The target was guanylate kinase from Mycoplasmatota.

Target sequence: MLVLIGPSASGKTEIAKILIRDFGMKKLVTYTTRPARPGEQDGIDYHFVTVDEFKALDEAEEFVETTFYNGNYYGSRKRDVDMNKVVVLDPSGLNRLCALFGDSIVTVLLETAAETRIARMRMRGDREEDIARRISGDEAVFAPANMRRIDLVVQNNAADLKQLAADIHRFYCERMKKT

Starting antibody Fv, numbered sequentially along each chain: VH: DVQLQESGPSLVKPSQTLSLTCSVTGDPSIIANLSWIRKFPGNRLEYMGYVNYEDGTNYNPSLKSRISITRDTSKNQYYLDLNSVTTEDTATYYCANYYFDYWGQGTLVTVSA VL: DIVLTQSPATLSVTPGNSVSLSCRASQSIKDALHWYQQKSHESPRLLIKYAKTLQSGIPSRFSGSGSGTDFTLSINSVETEDFGMYFCQQDYSYRKTFGGGTKLEIK

Folding the sequences together gives this model.
């Protein structure tokens, strides 16, 4: 499975979308206890489950990690981890996947200059105090000591996300041939 | 450099809520996710849970629904609430970052009638 | 939950001698095992990550070994500052757990 990691506004989400859309990869779909919103589909946007179903899976240790946010539980299931899937994670999730699945996890760090990320957040209309907090918090979260293994570092300072996605996919396919 | 400091009451009565604060000073950007750990008499350590930089939480199921971990980034403070305490909740309480390489000094909380 | 069993509970040693502390997991945790020192009236200090990786600022007389279920912390030529409690901790599960500790004391 391919794990994309990087700070806010690094382009990781857009690259994941390109990998799914153009390179035939699949999304690792999260389980949630949140009710589906209009237009959301079970098994595509989320696996929508009850609190009792979620807790039963959690008690059976079926999840990689779980979080509780805004009144709802979220978790990715261990059995859903697959060769042809991509996920965007933080360092805690990356480290847990590496511990559970070893070399079948390929990790790619997206690096983008802080100035470029600030500019992208400003273009989105983010408040300056929120931008400063996010940059500072991302520095702590994505410190090299917090990530167990990075297999490839990619510079994303340019607008050619399709080429970056192609390069990442090529690296991933080459790495998976050795497993 | 970063420093973590726990504060709150040293004595709590059974059935009450234990409420502690972790204050982060120095460079608070080093603390993205904050965990709470407690050490019981007899040196047993228990991981209690964390709050992450997106306000997501993960709690040790042994604490059931008694635990709440929250944060206020404007004050660089993190909060532990443990409700319906018993004498078995007597422990030294620590805050630490997610990977436990930065720890507070700890605060002893005694639960006693 | 993953139980970590540390042995011995107490280890008495004369400074200058070498010691080994054991941590055994109830199931395989691969290399997701970390070692901490806690001296009297101090907070825990991380010594070793991922069974074998010595942390910055930790003396080279400390080393870790093992994988799967059996792990060892070794201290070559114990110094007087090394006396205190030693804990192992796993994060193979998100339900992180600690061992019961080993007290290292002067003989």
């Amino acid at each position: 499975m391919l794990v994309l990691i990087g700070p806010s506004a690094s382009g990781k989400t857009e690259i994941a979308k390109i990998l799914i859309r153009d390179f035939g990869m699949k999304k690792l779909v999260t389980y949630t206890t949140r009710p589906a919103r209009p237009g959301e589909q079970d098994g595509i946007d989320y696996h929508f489950v009850t609190v009792d179903e979620f807790k039963a899976l959690d008690e059976a240790e079926e999840f990689v990690e779980t979080t509780f946010y805004n009144g709802n539980y979220y978790g990715s299931r261990k059995r859903d981890v697959d060769m042809n899937k991509v996920v965007v994670l933080d360092p805690s999730g990356l480290n847990r996947l590496c511990a559970l699945f070893g070399d079948s996890i390929v990790t790619v760090l997206l690096e983008t200059a802080a100035e470029t990320r600030i500019a992208r957040m400003r273009m989105r209309g983010d408040r300056e105090e929120d931008i400063a907090r996010r940059i500072s918090g991302d520095e702590a979260v994505f410190a090299p000591a917090n990530m167990r293994r990075i297999d490839l570092v990619v510079q994303n300072n340019a607008a050619d996300l399709k080429q970056l996605a192609a390069d990442i996919h090529r690296f991933y396919c080459e790495r998976m041939k050795k497993t | 450099d970063v420093q973590l400091q726990e504060s709150g009451p040293s004595l709590v009565k059974p059935s009450q809520t234990l409420s502690l604060t972790c204050s982060v000073t120095g460079d608070p950007s080093i603390i993205a996710n904050l965990s709470w750990i407690r050490k019981f008499p007899g040196n047993r350590l228990e991981y209690m849970g964390y709050v992450n930089y997106e306000d997501g939480t993960n709690y040790n199921p042994s604490l059931k629904s008694r635990i709440s971990i929250t944060r206020d980034t404007s004050k660089n403070q993190y909060y532990l609430d443990l409700n319906s305490v018993t004498t078995e909740d007597t422990a030294t309480y620590y805050c630490a970052n997610y990977y436990f390489d930065y720890w507070g000094q700890g605060t002893l909380v005694t639960v006693s009638a | 939950d993953i139980v970590l069993t540390q042995s011995p509970a107490t280890l008495s040693v004369t400074p200058g001698n070498s010691v080994s502390l054991s941590c055994r997991a109830s199931q395989s945790i691969k290399d997701a095992l970390h070692w901490y020192q806690q001296k009297s009236h101090e907070s825990p200090r991380l010594l070793i990550k991922y069974a074998k990786t010595l942390q910055s600022g930790i003396p080279s007389r400390f080393s870790g070994s093992g994988s799967g279920t059996d792990f060892t912390l070794s201290i070559n030529s114990v110094e007087t500052e090394d006396f205190g409690m030693y804990f192992c901790q796993q994060d193979y599960s998100y339900r992180k757990t600690f061992g019961g500790g080993t007290k290292l004391e002067i003989k």

All structures and binding effects described here were computed; none of the antibodies was made or assayed.

The starting design served as the reference, the running best against which mutants were compared. The first mutant carried light Tyr94Phe in CDR-L3, where the tyrosine hydrogen-bonded to target Asp58 and packed against Glu65, Thr66 and Arg96. It scored below the reference, and its binding mode was uncertain. Phenylalanine lacks the hydroxyl, so losing the bond to Asp58 was a likely cause.

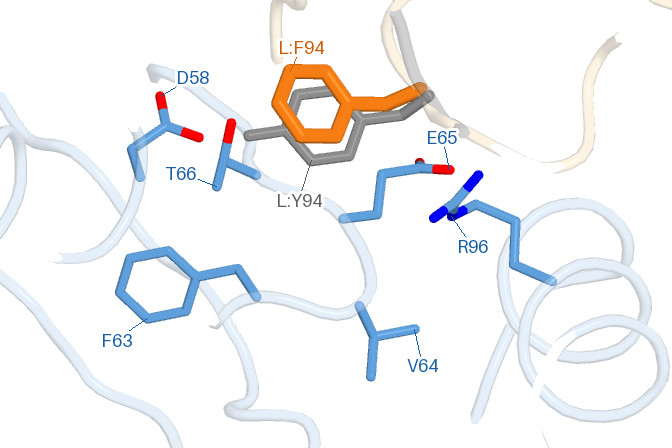
Light Tyr94Phe overlaid on the reference pose near target Asp58, Glu65, Thr66 and Arg96, with the old side chain gray, the new one orange and target residues blue. Dashes in these pictures mark polar contacts in a single prediction; the text goes by what most predictions agree on, which may be fewer bonds.

Light Tyr92Trp altered a CDR-L3 residue that lay against target Ala99 and Leu100 and bonded through its backbone to Arg96. The predicted effect was negative. No reliable complex emerged; the larger indole may have fitted poorly against this helix.

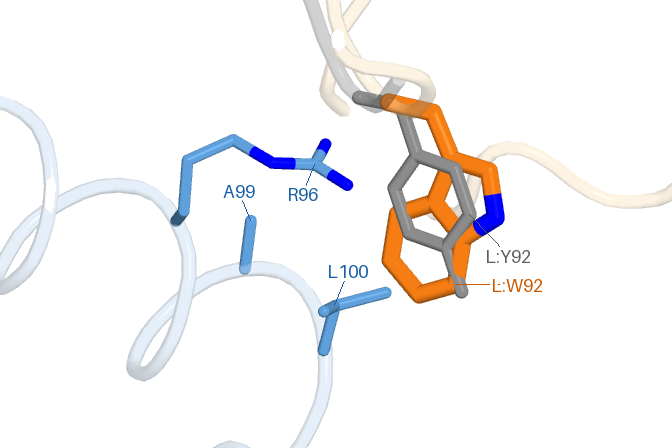
Light Tyr92Trp with target Arg96, Ala99 and Leu100.

Light Tyr94Gly removed the side chain that reached target Asp58, Glu65, Thr66 and Arg96. This mutant was inferior by the score and could not be placed with confidence. Glycine offers neither ring nor hydroxyl, and may also have loosened the loop.

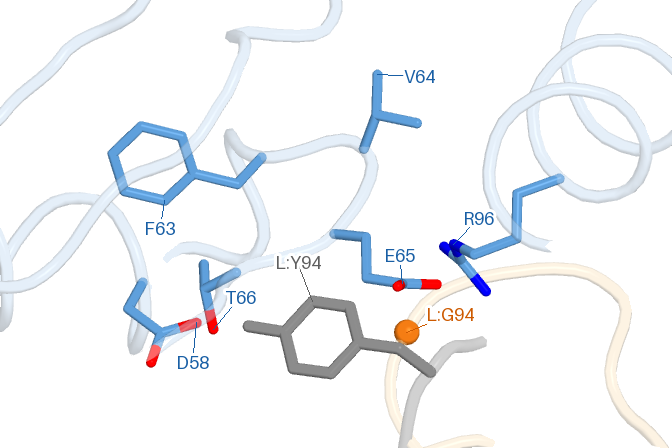
Light Tyr94Gly overlaid on the reference pose near target Asp58, Glu65, Thr66 and Arg96.

In CDR-H3, heavy Tyr99Leu replaced a residue that hydrogen-bonded to target Asn95 and the Asn146 backbone while packing on Asn146. Predicted affinity decreased, and the pose was unresolved. An aliphatic side chain probably could not satisfy these polar partners.

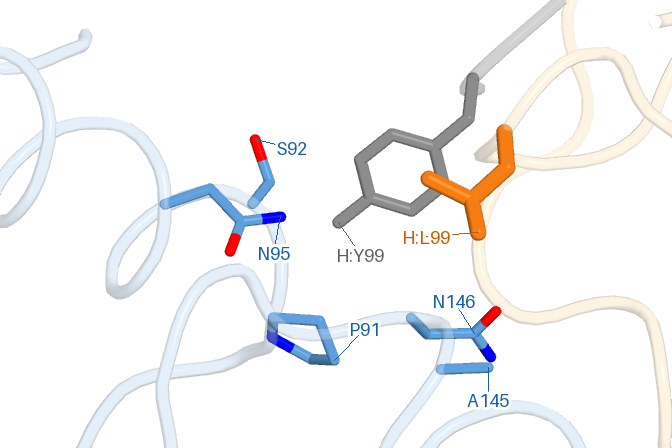
Heavy Tyr99Leu with target Asn95, Asn146 and neighboring residues.

Heavy Thr57Gln changed a CDR-H2 residue that bonded to the backbone of target Phe68 through both its main chain and its side chain. The mutant came out behind in the prediction. Its contacts could not be established, leaving the cause unclear, although glutamine would not readily copy threonine's short-range hydroxyl bond.

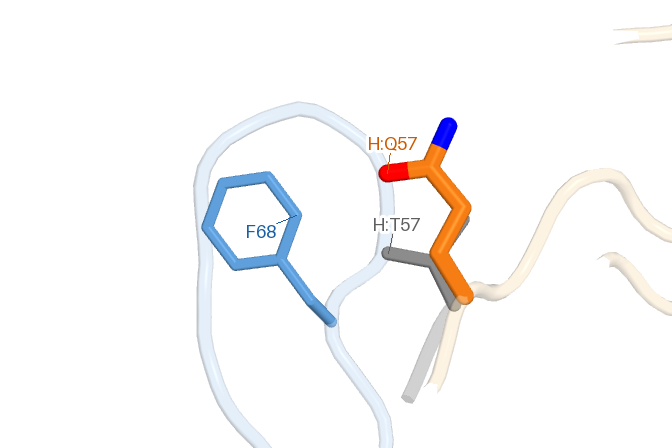
Heavy Thr57Gln with target Phe68.

Light Asp91Asn neutralized a CDR-L3 residue that only grazed target Arg96. It scored below the reference, without a dependable pose. So marginal a contact explained little, though the negative charge may have been useful near the arginine.

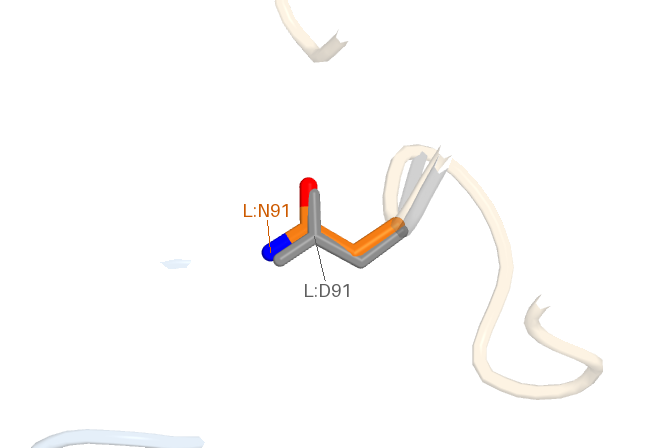
Light Asp91Asn overlaid on the reference pose, with no target residue near enough to be drawn.

Heavy Tyr53Phe removed the hydroxyl from a CDR-H2 ring that rested on target Val141. The predicted effect was negative, and the placement was doubtful. Phenylalanine should pack similarly, so that contact did not account for the result; the hydroxyl may have suited the polar surroundings.

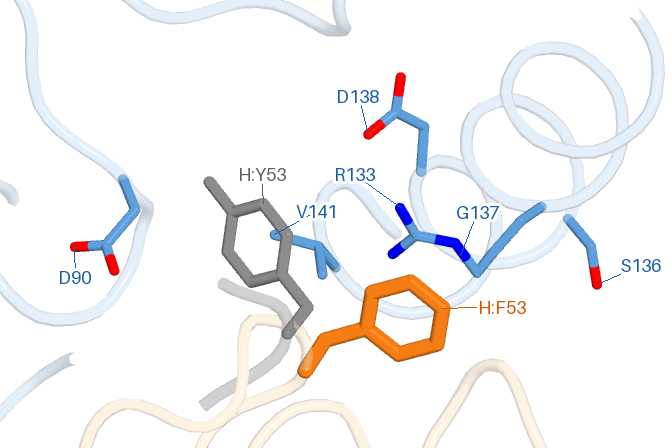
Heavy Tyr53Phe with target Asp90, Arg133, Asp138 and Val141.

Light Lys49Ile affected a framework residue that brushed target Ala145. The mutant was inferior by the score and yielded no trustworthy complex. The contacts offered no explanation.

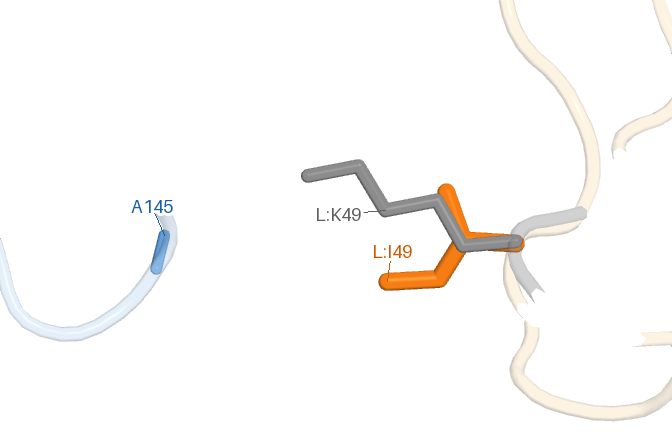
Light Lys49Ile overlaid on the reference pose near target Ala145.

In heavy Tyr50Leu, leucine took the place of a CDR-H2 tyrosine hydrogen-bonded to target Glu65. Predicted affinity decreased, and the binding mode was left undefined. The shorter, nonpolar side chain presumably could not engage the polar groups on this part of the target.

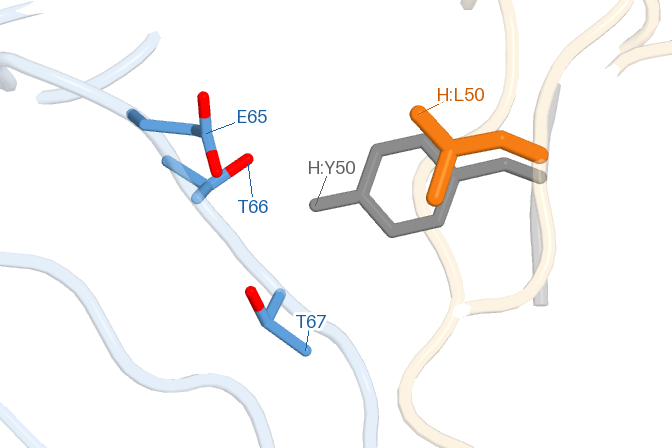
Heavy Tyr50Leu with target Glu65, Thr66 and Thr67.

Heavy Asp55Val replaced a CDR-H2 residue at the fringe of target Phe68 and Tyr69. This mutant came out behind in the prediction, with an unreliable pose. Those faint contacts did not explain the outcome, but a β-branched residue may have been awkward in the loop.

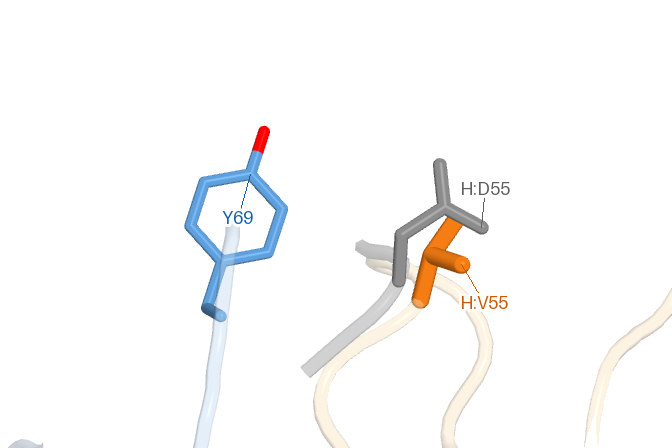
Heavy Asp55Val with target Tyr69.

Light Ala32Leu enlarged a CDR-L1 residue that had no persistent contact with the target. The mutant scored above the reference. Leu32 packed against target Ala99, while light Tyr92 lost its contact there; heavy Ala32 also lost its packing on Val141, and heavy Tyr99 its bond to the Asn146 backbone. Better hydrophobic coverage of Ala99 apparently outweighed these losses. This mutant became the reference.

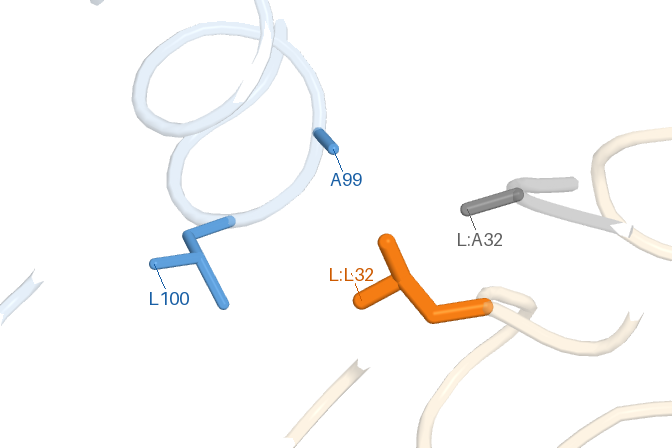
Light Ala32Leu with target Ala99 and Leu100.

On that background, heavy Tyr50Asn put a small amide in place of the tyrosine bonded to target Glu65. Predicted affinity decreased sharply, and no credible pose was obtained. Together with the leucine result, this suggested that polarity or hydrophobicity alone was insufficient, and that the position needed tyrosine's reach and bulk.

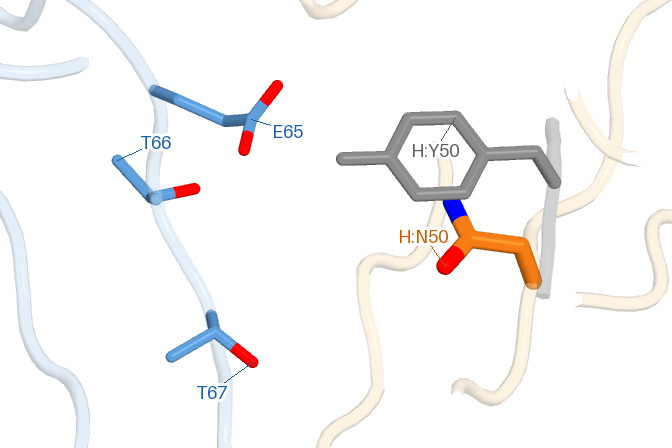
Heavy Tyr50Asn with target Glu65, Thr66 and Thr67.

Heavy Thr57Lys replaced the threonine bonded to the target Phe68 backbone with a long, basic residue. The mutant scored about level with the reference. Lys57 kept the main-chain bond but not the side-chain one. Heavy Ala32 regained its packing on Val141 and heavy Tyr99 its bond to the Asn146 backbone, while light Arg95 lost a hydrogen bond and a salt bridge to Asp58. These changes may have canceled out. The threonine hydroxyl thus seemed dispensable on this background, and Thr57 was retained only because lysine brought no predicted gain.

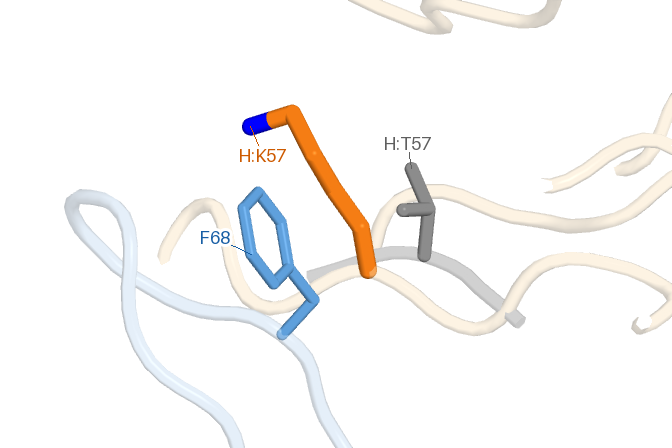
Heavy Thr57Lys with target Phe68.

Heavy Ala32Phe introduced a ring into CDR-H1, where alanine made only glancing contact with target Val141. The mutant was far superior by the score. Phe32 packed against target Pro91, Ser92, Val141 and Asn146. Heavy Tyr98 gained a hydrogen bond to Asn95 and heavy Tyr99 recovered its bond to the Asn146 backbone, although heavy Tyr50 lost its bond to Glu65. The ring probably filled a hollow between helices that alanine had left vacant, and may have steadied CDR-H3. This mutant became the reference.

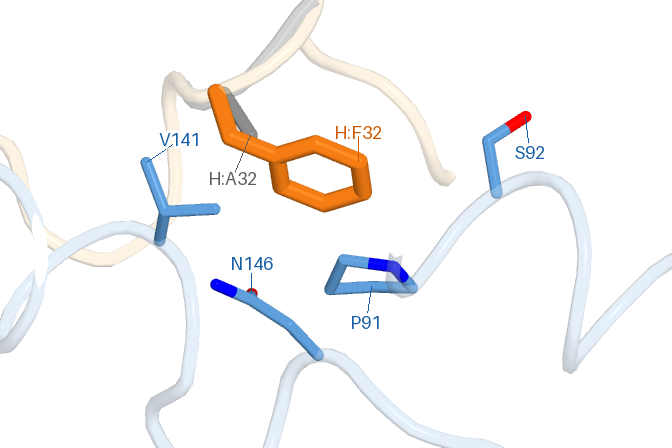
Heavy Ala32Phe with target Pro91, Ser92, Val141 and Asn146.

Light Tyr94Arg placed a positive charge where tyrosine now hydrogen-bonded to target Asp58 and packed on Asp58, Glu65 and Thr66. The predicted effect was strongly negative. Arg94 nevertheless formed a salt bridge with Asp58, packed on Glu65 and Thr66, and hydrogen-bonded to Thr66, so the contacts did not explain the decline. Taken with the phenylalanine and glycine mutants, the result suggested a need for both a rigid ring and a hydroxyl.

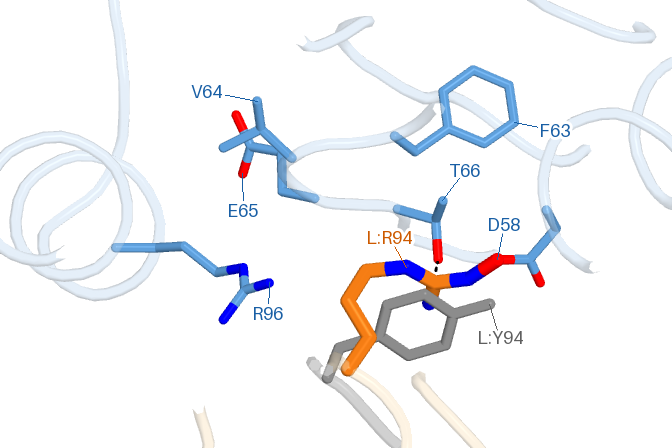
Light Tyr94Arg with target Asp58, Glu65, Thr66 and Arg96.

The best design combined light Ala32Leu with heavy Ala32Phe. It scored far above the starting design, and its interface was modeled with confidence.

Final sequence: VH: DVQLQESGPSLVKPSQTLSLTCSVTGDPSIIFNLSWIRKFPGNRLEYMGYVNYEDGTNYNPSLKSRISITRDTSKNQYYLDLNSVTTEDTATYYCANYYFDYWGQGTLVTVSA VL: DIVLTQSPATLSVTPGNSVSLSCRASQSIKDLLHWYQQKSHESPRLLIKYAKTLQSGIPSRFSGSGSGTDFTLSINSVETEDFGMYFCQQDYSYRKTFGGGTKLEIK

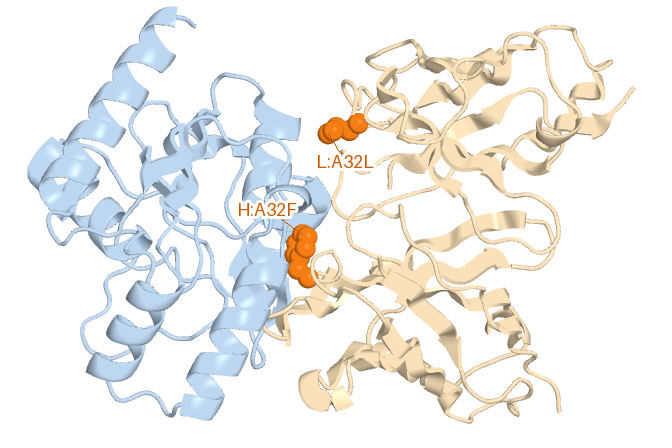
The final complex, with the target pale blue, the antibody pale orange and the side chains that differ from the start as orange spheres.

Overall, the predictions favored larger hydrophobic side chains where alanines had fallen short of the target: an aromatic ring at heavy 32 against Pro91, Ser92, Val141 and Asn146, and leucine at light 32 against Ala99. They favored tyrosine at light 94 for target Asp58, at heavy 99 for Asn95 and Asn146, and at heavy 50, which in the final model bonded to Thr67 and the Thr66 backbone. Tyrosine was also preferred at heavy 53, against Asp90 and Val141, and at light 92, against Leu100. Heavy 57 contributed a main-chain bond to target Phe68, with threonine or lysine scoring alike.

The changes to avoid, by these predictions, were removing a hydroxyl or ring from those tyrosines, enlarging light 92 to tryptophan, trading light Tyr94 for a salt bridge, and placing glutamine at heavy 57. Neutralizing light Asp91, light Lys49 or heavy Asp55 with the replacements tried was also disfavored, despite how little these residues had touched the target.